# Fitting a minibinder to an aromatic, loop-rich site on a DUF3891 protein

Exposed aromatic rings favor a close nonpolar cover, while carboxylates and loop backbones need polar partners if they are to give up their water. This site on a DUF3891 family protein from Thermoactinomycetaceae put both kinds of surface side by side, and an 85-residue helical minibinder had to accommodate them together.

Target sequence: MIVRKRGNYFILIKQHDHALIAGEMAAHIDEPVQPLAKTQFAISHHDIGWEELDRSVLWDEKNNCPVSFYDYPLLPKLEAYTRGISKVVANDHYAGFLCSKHYASFFTNETDPACRRFREQELARQNQLREYFTETEEENIARNFRLLQFFDQLSLFVCFNEPGENTFPLYKDGIFYQGKRYEWIWEGKDRLRLSPNLFKQSYSIEIPYQMVDSYRRLVGSQTYTLHVMV

Starting binder: GVSRKEVVERIRKIARAKQAGRPKEEIFRLIADLFRAVGAPPSDNFPYKVIVFHVPALVKNEEKFVEQVLRKMVNDGFLPPEFAQ

Predicted structure:
């Protein structure tokens, strides 16, 4: 889960909901994407392996706070990545390849045996999946991987910050894509604009969240809407 | 130019903050500060967050953590080769 602290409460956003938001953003990009549907599916589902982990809240007993996705224990996390990639592959080999490439990119030059085994396993899977690719799919791997990375980061920014705020340190200096720096600019608490713009129209995103207290009680489940303006 | 000594101290600061259980916002700021100090794009620091949080044994051994982060930063092209010597 993505975890924000709000006074005496915690805001929890599921990883898969973050990925669906990334996919919604990607659907509005003002540039050709080939293959379009498979690449958008990869972006929307790149964190689907988190669904099982995010059905419950893991608590940090020392600090009395929820465990975020980057604090999550290593072995369950690697298993979730493997399951998520397999779910995407079952729908589409190309989308599954992009998700595998995404997770494997976290573990370059690893000395930890579990991390190295995961990377080796996923590189082998990637080689097998490429046997099914068309020429167009093969030619666009690097570009479509960069799109996945970019929209993952754009969505993470929105999920890490309270509406109207740019206070979380991650991505504060901008998000880079194709040699350009992109920044989210708030226009109040419910509107934002990407500068420079790369969207072909204005659209809305919906962000589901849960709210828990310091006694580990679910105190709310809501959705807020942000309007992306061109 | 940033010195090897400054880079090492920034990496140590990250390791110590993680071991002390500091807020993750502080640890992410320290990682971002390291990348800013070496002139790297902020978007390139995500793999290093993975190292800090996903490999607890490396964080517990500060000297090994420093050595492996330096080697990875050299191999990934963020630092000159002499930083890993």
């Amino acid at each position: 889960m993505i975890v924000r602290k709000r006074g005496n409460y915690f805001i929890l956003i599921k990883q898969h909901d973050h990925a669906l938001i990334a996919g919604e953003m990607a659907a509005h990009i003002d540039e050709p994407v080939q293959p379009l549907a498979k690449t958008q599916f990869a972006i929307s589902h790149h964190d689907i392996g988190w669904e099982e982990l995010d059905r419950s809240v893991l608590w940090d007993e020392k600090n009395n706070c929820p465990v975020s996705f980057y604090d999550y224990p290593l072995l369950p996390k690697l298993e979730a990545y493997t399951r998520g990639i397999s779910k995407v592959v079952a729908n589409d080999h190309y989308a599954g390849f992009l998700c595998s490439k995404h997770y494997a990119s976290f573990f370059t030059n690893e000395t930890d045996p579990a991390c190295r085994r995961f990377r080796e396993q996923e590189l082998a899977r990637q080689n097998q999946l490429r046997e099914y690719f068309t020429e167009t799919e093969e030619e666009n791997i690097a570009r479509n991987f960069r799109l996945l990375q970019f929209f993952d980061q754009l969505s993470l920014f929105v999920c890490f910050n309270e509406p109207g705020e740019n206070t979380f340190p991650l991505y504060k200096d901008g998000i880079f894509y194709q040699g350009k720096r992109y920044e989210w600019i708030w226009e109040g608490k419910d509107r934002l604009r990407l500068s420079p713009n790369l969207f072909k129209q204005s659209y809305s995103i919906e962000i589901p969240y849960q709210m828990v207290d310091s006694y580990r009680r679910l105190v709310g489940s809501q959705t807020y809407t942000l309007h992306v303006m061109v | 130019g940033v010195s090897r000594k400054e880079v090492v101290e920034r990496i140590r600061k990250i390791a110590r903050a993680k071991q002390a259980g500091r807020p993750k916002e502080e640890i992410f700021r320290l990682i971002a500060d390291l990348f800013r100090a070496v002139g790297a794009p902020p978007s390139d620091n995500f793999p290093y967050k993975v190292i800090v949080f996903h490999v607890p044994a490396l964080v517990k051994n500060e000297e090994k953590f420093v050595e492996q982060v330096l080697r990875k930063m050299v191999n990934d092209g963020f630092l000159p080769p002499e930083f890993a010597q």

All structures and binding outcomes here were predicted by computer, and none was measured. Each design was built on and compared with the best one so far, called the parent. Edits always refer to the binder, and target residues are marked as such.

## 1. F53L

F53L, in helix 3, gave a predicted loss. The phenylalanine had rested against target Y70, and with leucine the binder could not be placed reliably. A smaller aliphatic group probably made a poor substitute for contact between two rings.

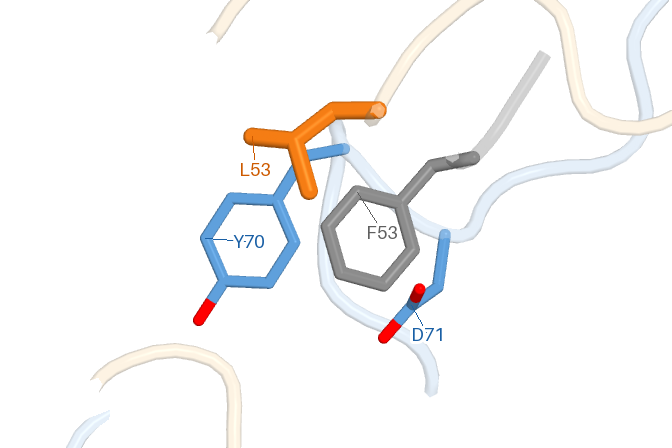
F53L beside target Y70 and D71, with the old side chain gray, the new one orange and target residues blue. Each close-up shows one of several predicted models, with close polar atoms joined by dashes; a bond that most other predictions lack is treated as absent in the text.

## 2. R36E

R36E, in helix 2, was predicted to be tolerated, and the parent stayed. Reversing the charge removed a salt bridge to target D173 and shifted the binder. The contacts did not explain why this cost so little.

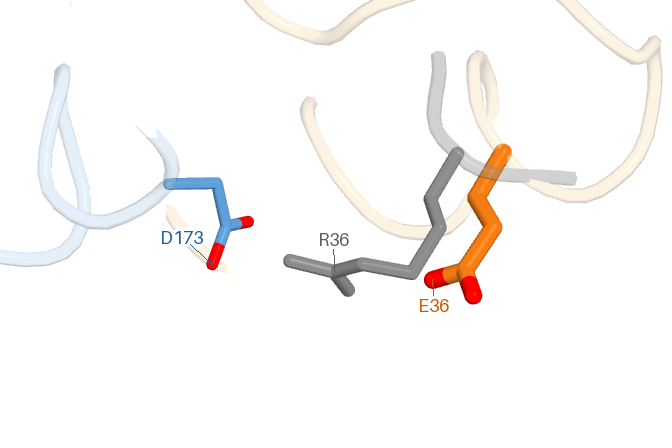
R36E with target D173.

## 3. F28H+P47I

Computed binding went down with F28H+P47I. F28, in helix 2, had lain against target Y70 and F168, while P47, in helix 3, had no consistent partner. The new complex was too uncertain to interpret. A more polar ring may have suited the aromatic patch poorly, but either edit could have been responsible.

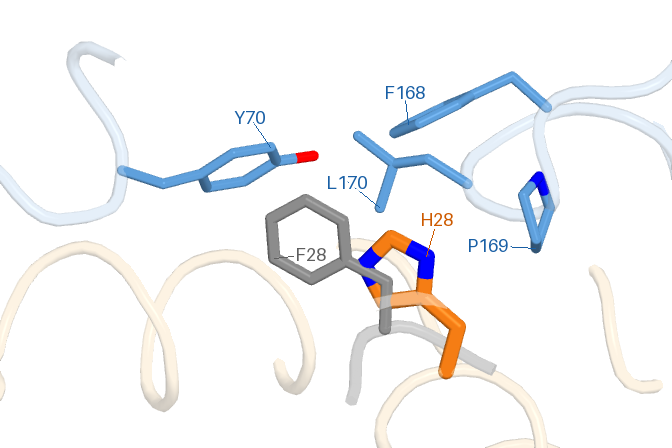
F28H near target Y70, F168, P169 and L170.

## 4. V55R+N75G

V55R+N75G produced a large predicted gain and became the parent. Loop residue V55 had made no lasting contact, whereas the long, positive arginine formed a salt bridge with target E110. In helix 5, N75 had only grazed target N109, and glycine hydrogen-bonded to it through the backbone, perhaps because losing the side chain allowed a closer approach.

The binder also shifted, bringing its N45 to target S105 and F106 and its F46 to target L156. The credit could not be divided between the edits.

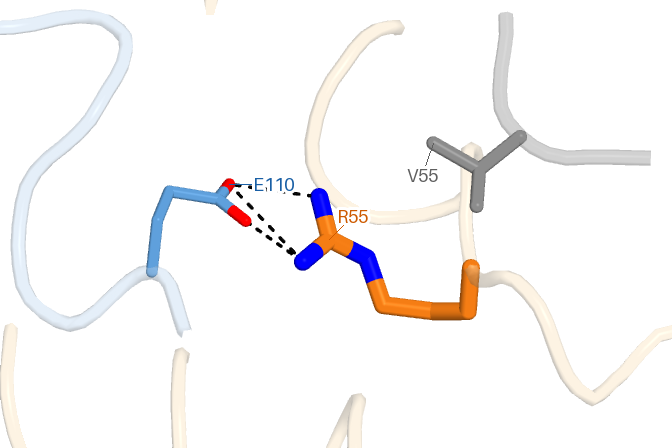
V55R with target E110, the old binder overlaid on the new pose.

## 5. K72L

K72L, in helix 5, was predicted to be very damaging. Lysine had donated a hydrogen bond to the backbone of target T108 and paired with target E110. Leucine could do neither and simply leaned on target N109. Losing the amino group was the likely cause, though binder P42 and S43 also lost contact with target L170.

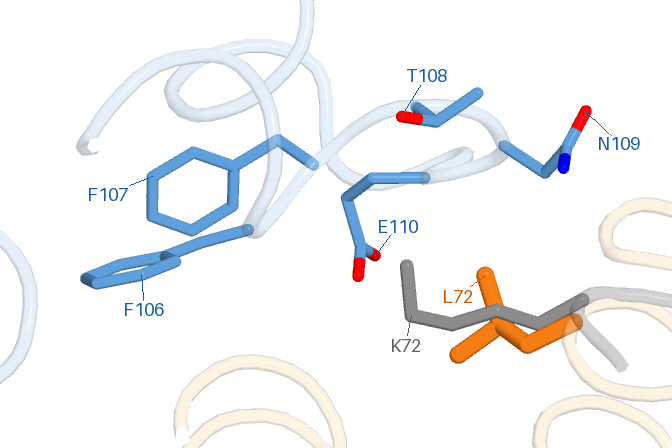
K72L along the target stretch from F106 to E110.

## 6. F28L

With F28L, computed binding fell sharply. The ring had spanned target Y70, F168, P169 and L170, but leucine reached only F168 and P169, and the binder moved. This single edit suggested that the position needed a broad side chain to bridge the target's Y70 helix and the neighboring loop.

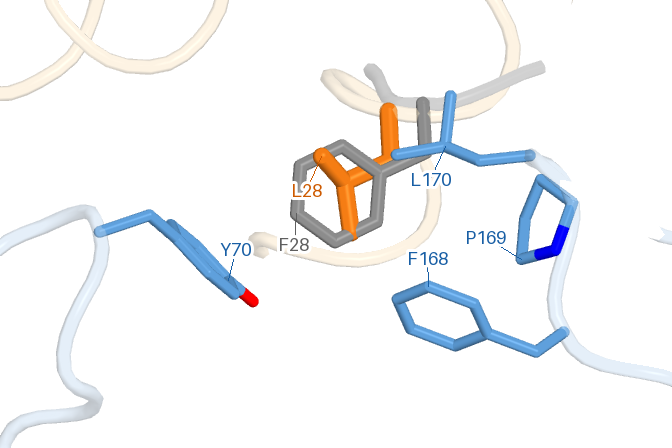
F28L among target Y70, F168, P169 and L170.

## 7. I31Y

I31Y, in helix 2, brought a large predicted loss. Isoleucine had just brushed target L170, and tyrosine found no stable partner. As the binder shifted, the backbone hydrogen bond between its S43 and target L170 disappeared. The bulky phenol may have been too large for this spot.

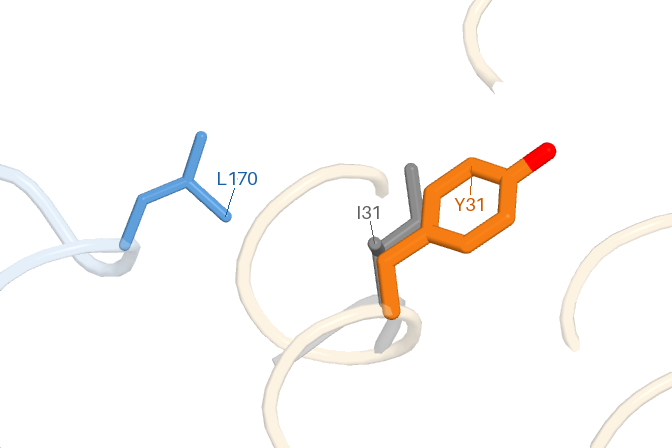
I31Y next to target L170.

## 8. R36E

R36E, now on the parent carrying V55R+N75G, was expected to hurt. The salt bridge to target D173 vanished as in design 2, but this time binder P42 and S43 also lost their hold on target L170. The value of the arginine apparently depended on how the rest of the binder sat.

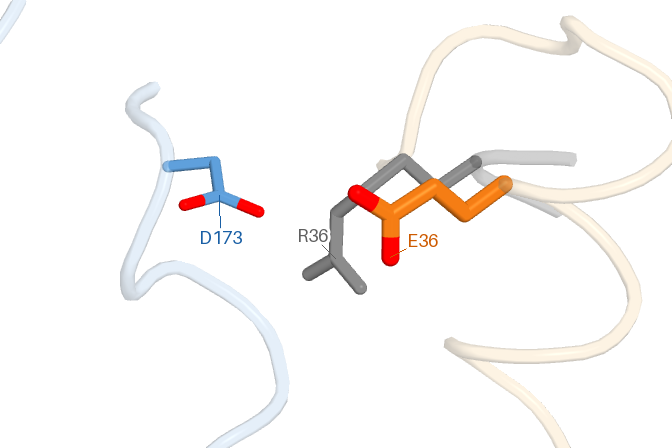
R36E and target D173.

## 9. H54F

H54F, in helix 3, left computed binding about level and was not kept. Histidine had skimmed target Y70 and D71. Phenylalanine settled against Y70, but binder N45 lost its contacts with target S105 and F106, so the changes may have offset each other.

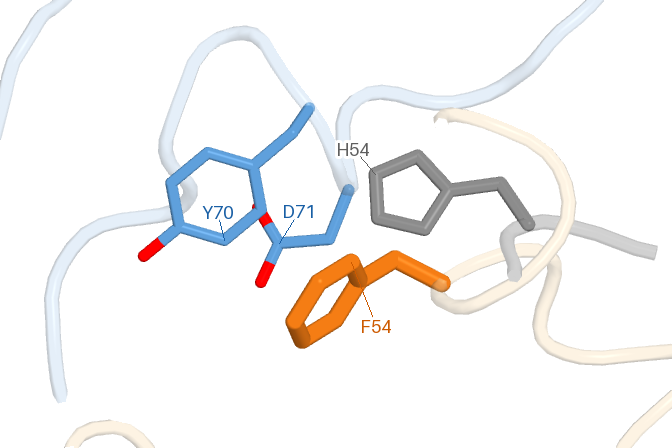
H54F near target Y70 and D71, the old binder overlaid on the new pose.

## 10. A32V+F46L

A32V+F46L was predicted to be tolerated, without displacing the parent. In helix 3, F46 had nestled among target F69, L156, F160, F168, L170 and Y171, and leucine retained only L170. In helix 2, valine pressed on target P169, which alanine had scarcely reached. That may have compensated, but neither edit was tested alone.

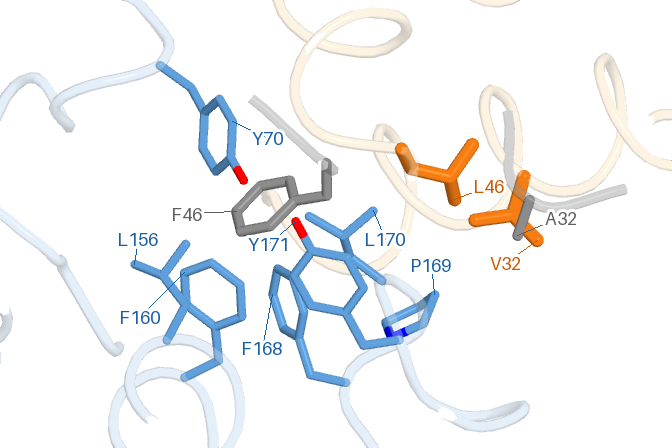
A32V+F46L with target Y70, L156, F160 and F168 through Y171.

## 11. R71E

R71E, in helix 5, gave neither a predicted gain nor a loss and was set aside. Arginine had made only glancing contact with target T111, and glutamate had no regular partner. The charge here seemed to matter little.

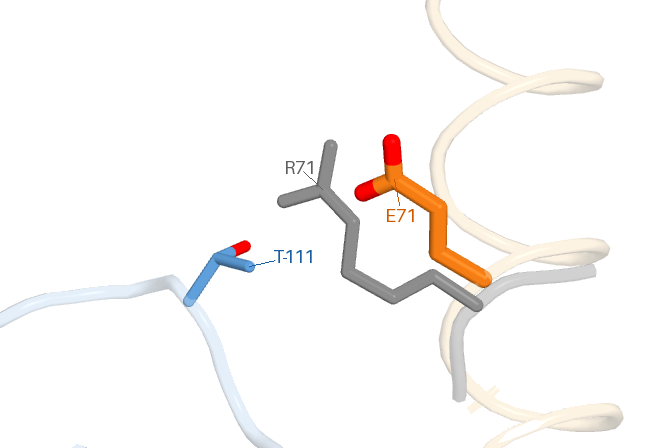
R71E beside target T111.

## 12. N45A

Computed binding went up with N45A, in helix 3, and the edit was carried forward. Asparagine had hydrogen-bonded to target S105 and lain against F106, while alanine merely brushed target L170.

The benefit probably came from neighbors settling around the smaller side chain. Binder I31 now met target L170, binder K49 met target F69, and the hydrogen bond from binder S43 moved from the backbone of target G174 to that of F176.

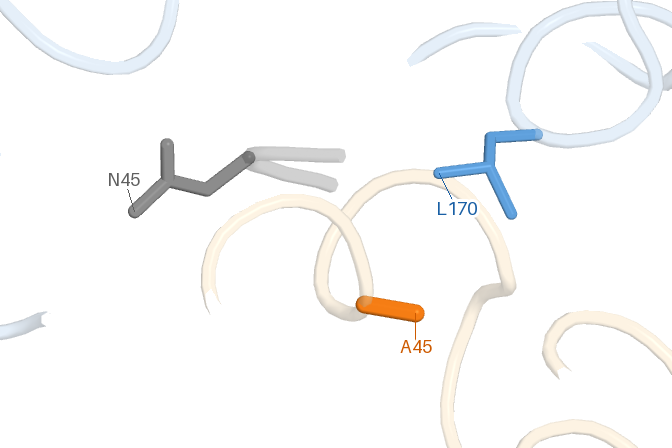
N45A near target L170, the old binder overlaid on the new pose.

## 13. D76E

D76E, in helix 5, was predicted to be damaging. Aspartate had both touched and hydrogen-bonded to target T108, and glutamate kept the touch without the bond. Since the charge was unchanged, the extra methylene likely carried the carboxylate out of position.

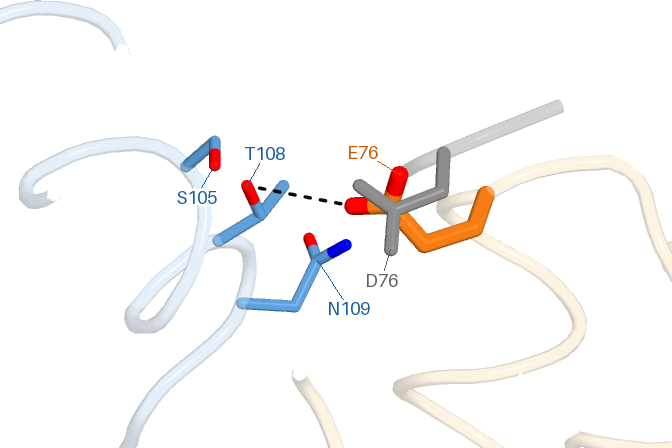
D76E with target S105, T108 and N109.

## 14. H54S

H54S was expected to help, and it joined the parent. By this stage histidine lay against target L74 and K77 and hydrogen-bonded to K77. Serine kept a bond to K77 and added bonds to the backbone of target Y70 and Y72. Next door, binder R55 gained a salt bridge to target D112.

A small hydroxyl could plausibly reach backbone groups that the imidazole could not. That would also fit the lack of benefit from phenylalanine, which had no such hydrogen bonds to offer.

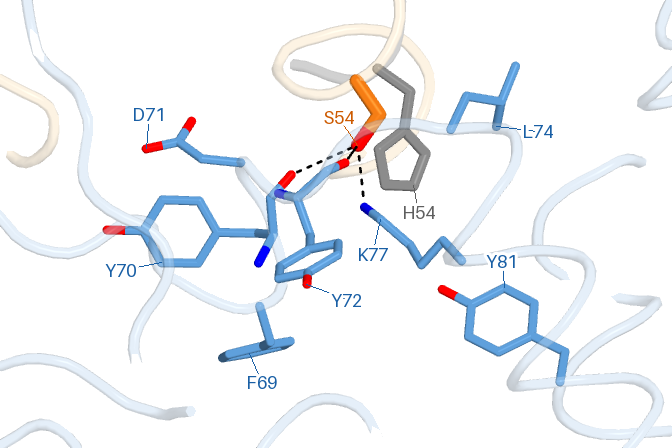
H54S amid target F69 through Y72, L74, K77 and Y81.

## 15. R55K

Computed binding held steady with R55K, so arginine stayed. Arginine had paired with target E110 and D112, while lysine paired with E110 alone. A long, positive side chain reaching E110 appeared to be sufficient.

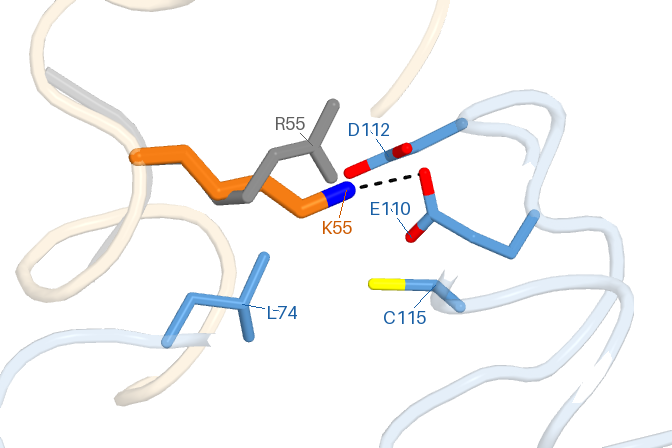
R55K near target L74, E110, D112 and C115.

## 16. F53I+D76L

F53I+D76L led to a predicted loss. F53 had covered target Y70 and D71, and D76 had hydrogen-bonded to target T108. Neither replacement held a consistent contact, and the binder adopted a different pose. Single edits at both positions had already been unfavorable, so both may have contributed.

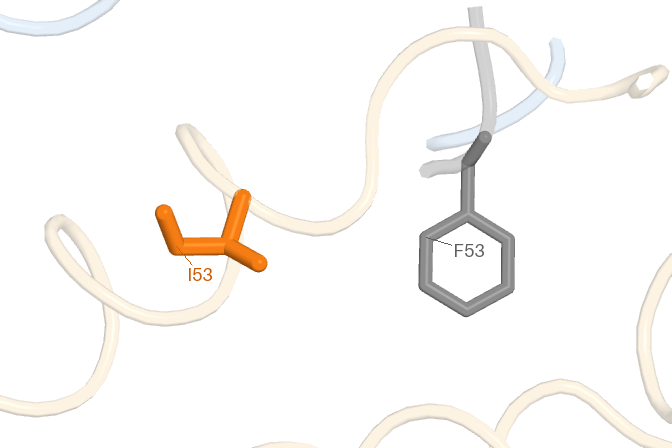
F53I with the old binder overlaid on the new pose and no target residue near enough to draw.

## 17. D76N

D76N was expected to hurt badly. Although nearly the same size as aspartate, asparagine lost the hydrogen bond to target T108 and hardly contacted it. Binder F46 and K49 also came off target F69. Together with D76E, this suggested that both the charge and the short reach of aspartate mattered.

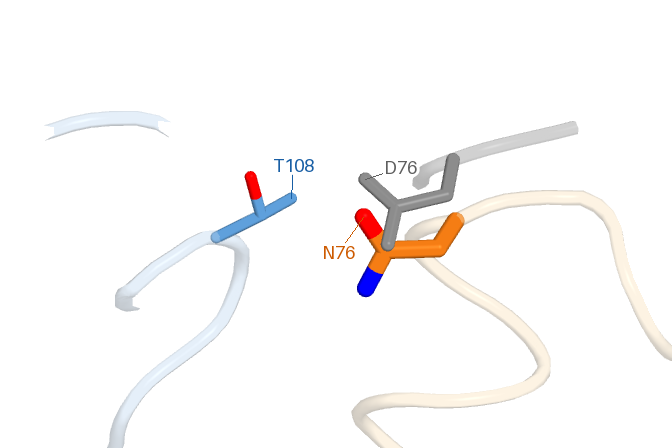
D76N beside target T108.

## 18. F28Y+G75S

Computed binding dropped steeply with F28Y+G75S. Tyrosine kept target Y70, F168 and P169 but lost L170, while serine, like glycine, only grazed target T108 and N109. The phenolic hydroxyl may have fitted the nonpolar patch poorly, or serine may have crowded the target loop. This design could not separate the two.

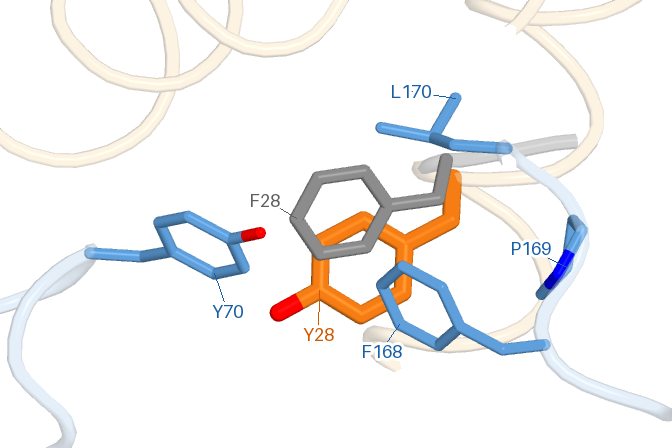
F28Y against target Y70, F168, P169 and L170.

## The best design and what this target wants

Design 14 ranked highest, carrying N45A+H54S+V55R+N75G for a large predicted gain over the start.

Final binder: GVSRKEVVERIRKIARAKQAGRPKEEIFRLIADLFRAVGAPPSDAFPYKVIVFSRPALVKNEEKFVEQVLRKMVGDGFLPPEFAQ

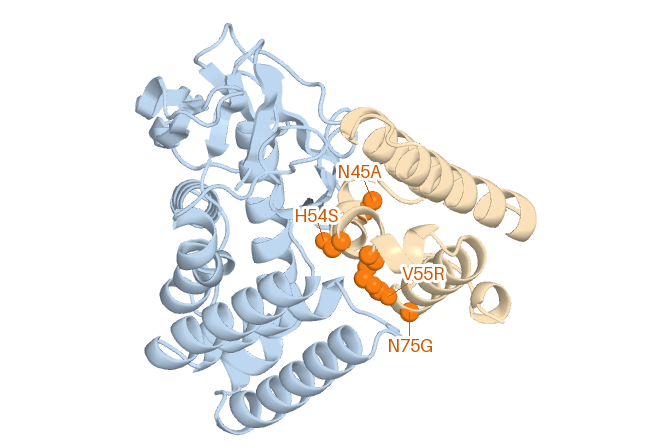
The final complex, with the target pale blue, the binder pale orange and side chains that differ from the start as orange spheres.

On the nonpolar surface, the predictions favored phenylalanine at binder position 28, bridging target Y70 and the F168 to L170 loop, and at 53, against target Y70. Binder F46 filled the hydrophobic patch around target L156 and F160, although leucine was tolerated there alongside A32V. Near target L170, compact residues did better: isoleucine over tyrosine at 31, and alanine over asparagine at 45.

Around that surface, they favored closely matched polar groups. These were serine at 54 for the target backbone at Y70 and Y72, lysine at 72 and aspartate at 76 for the region around target T108, and arginine at 36 for target D173. Arginine or lysine at 55 suited target E110, with glycine at 75 beside target N109, though those two positions improved only as a pair.

The predictions argued against swapping the rings at 28 or 53 for aliphatic groups, adding bulk at 31, making 72 nonpolar, reversing the charge at 36, and lengthening or neutralizing the aspartate at 76.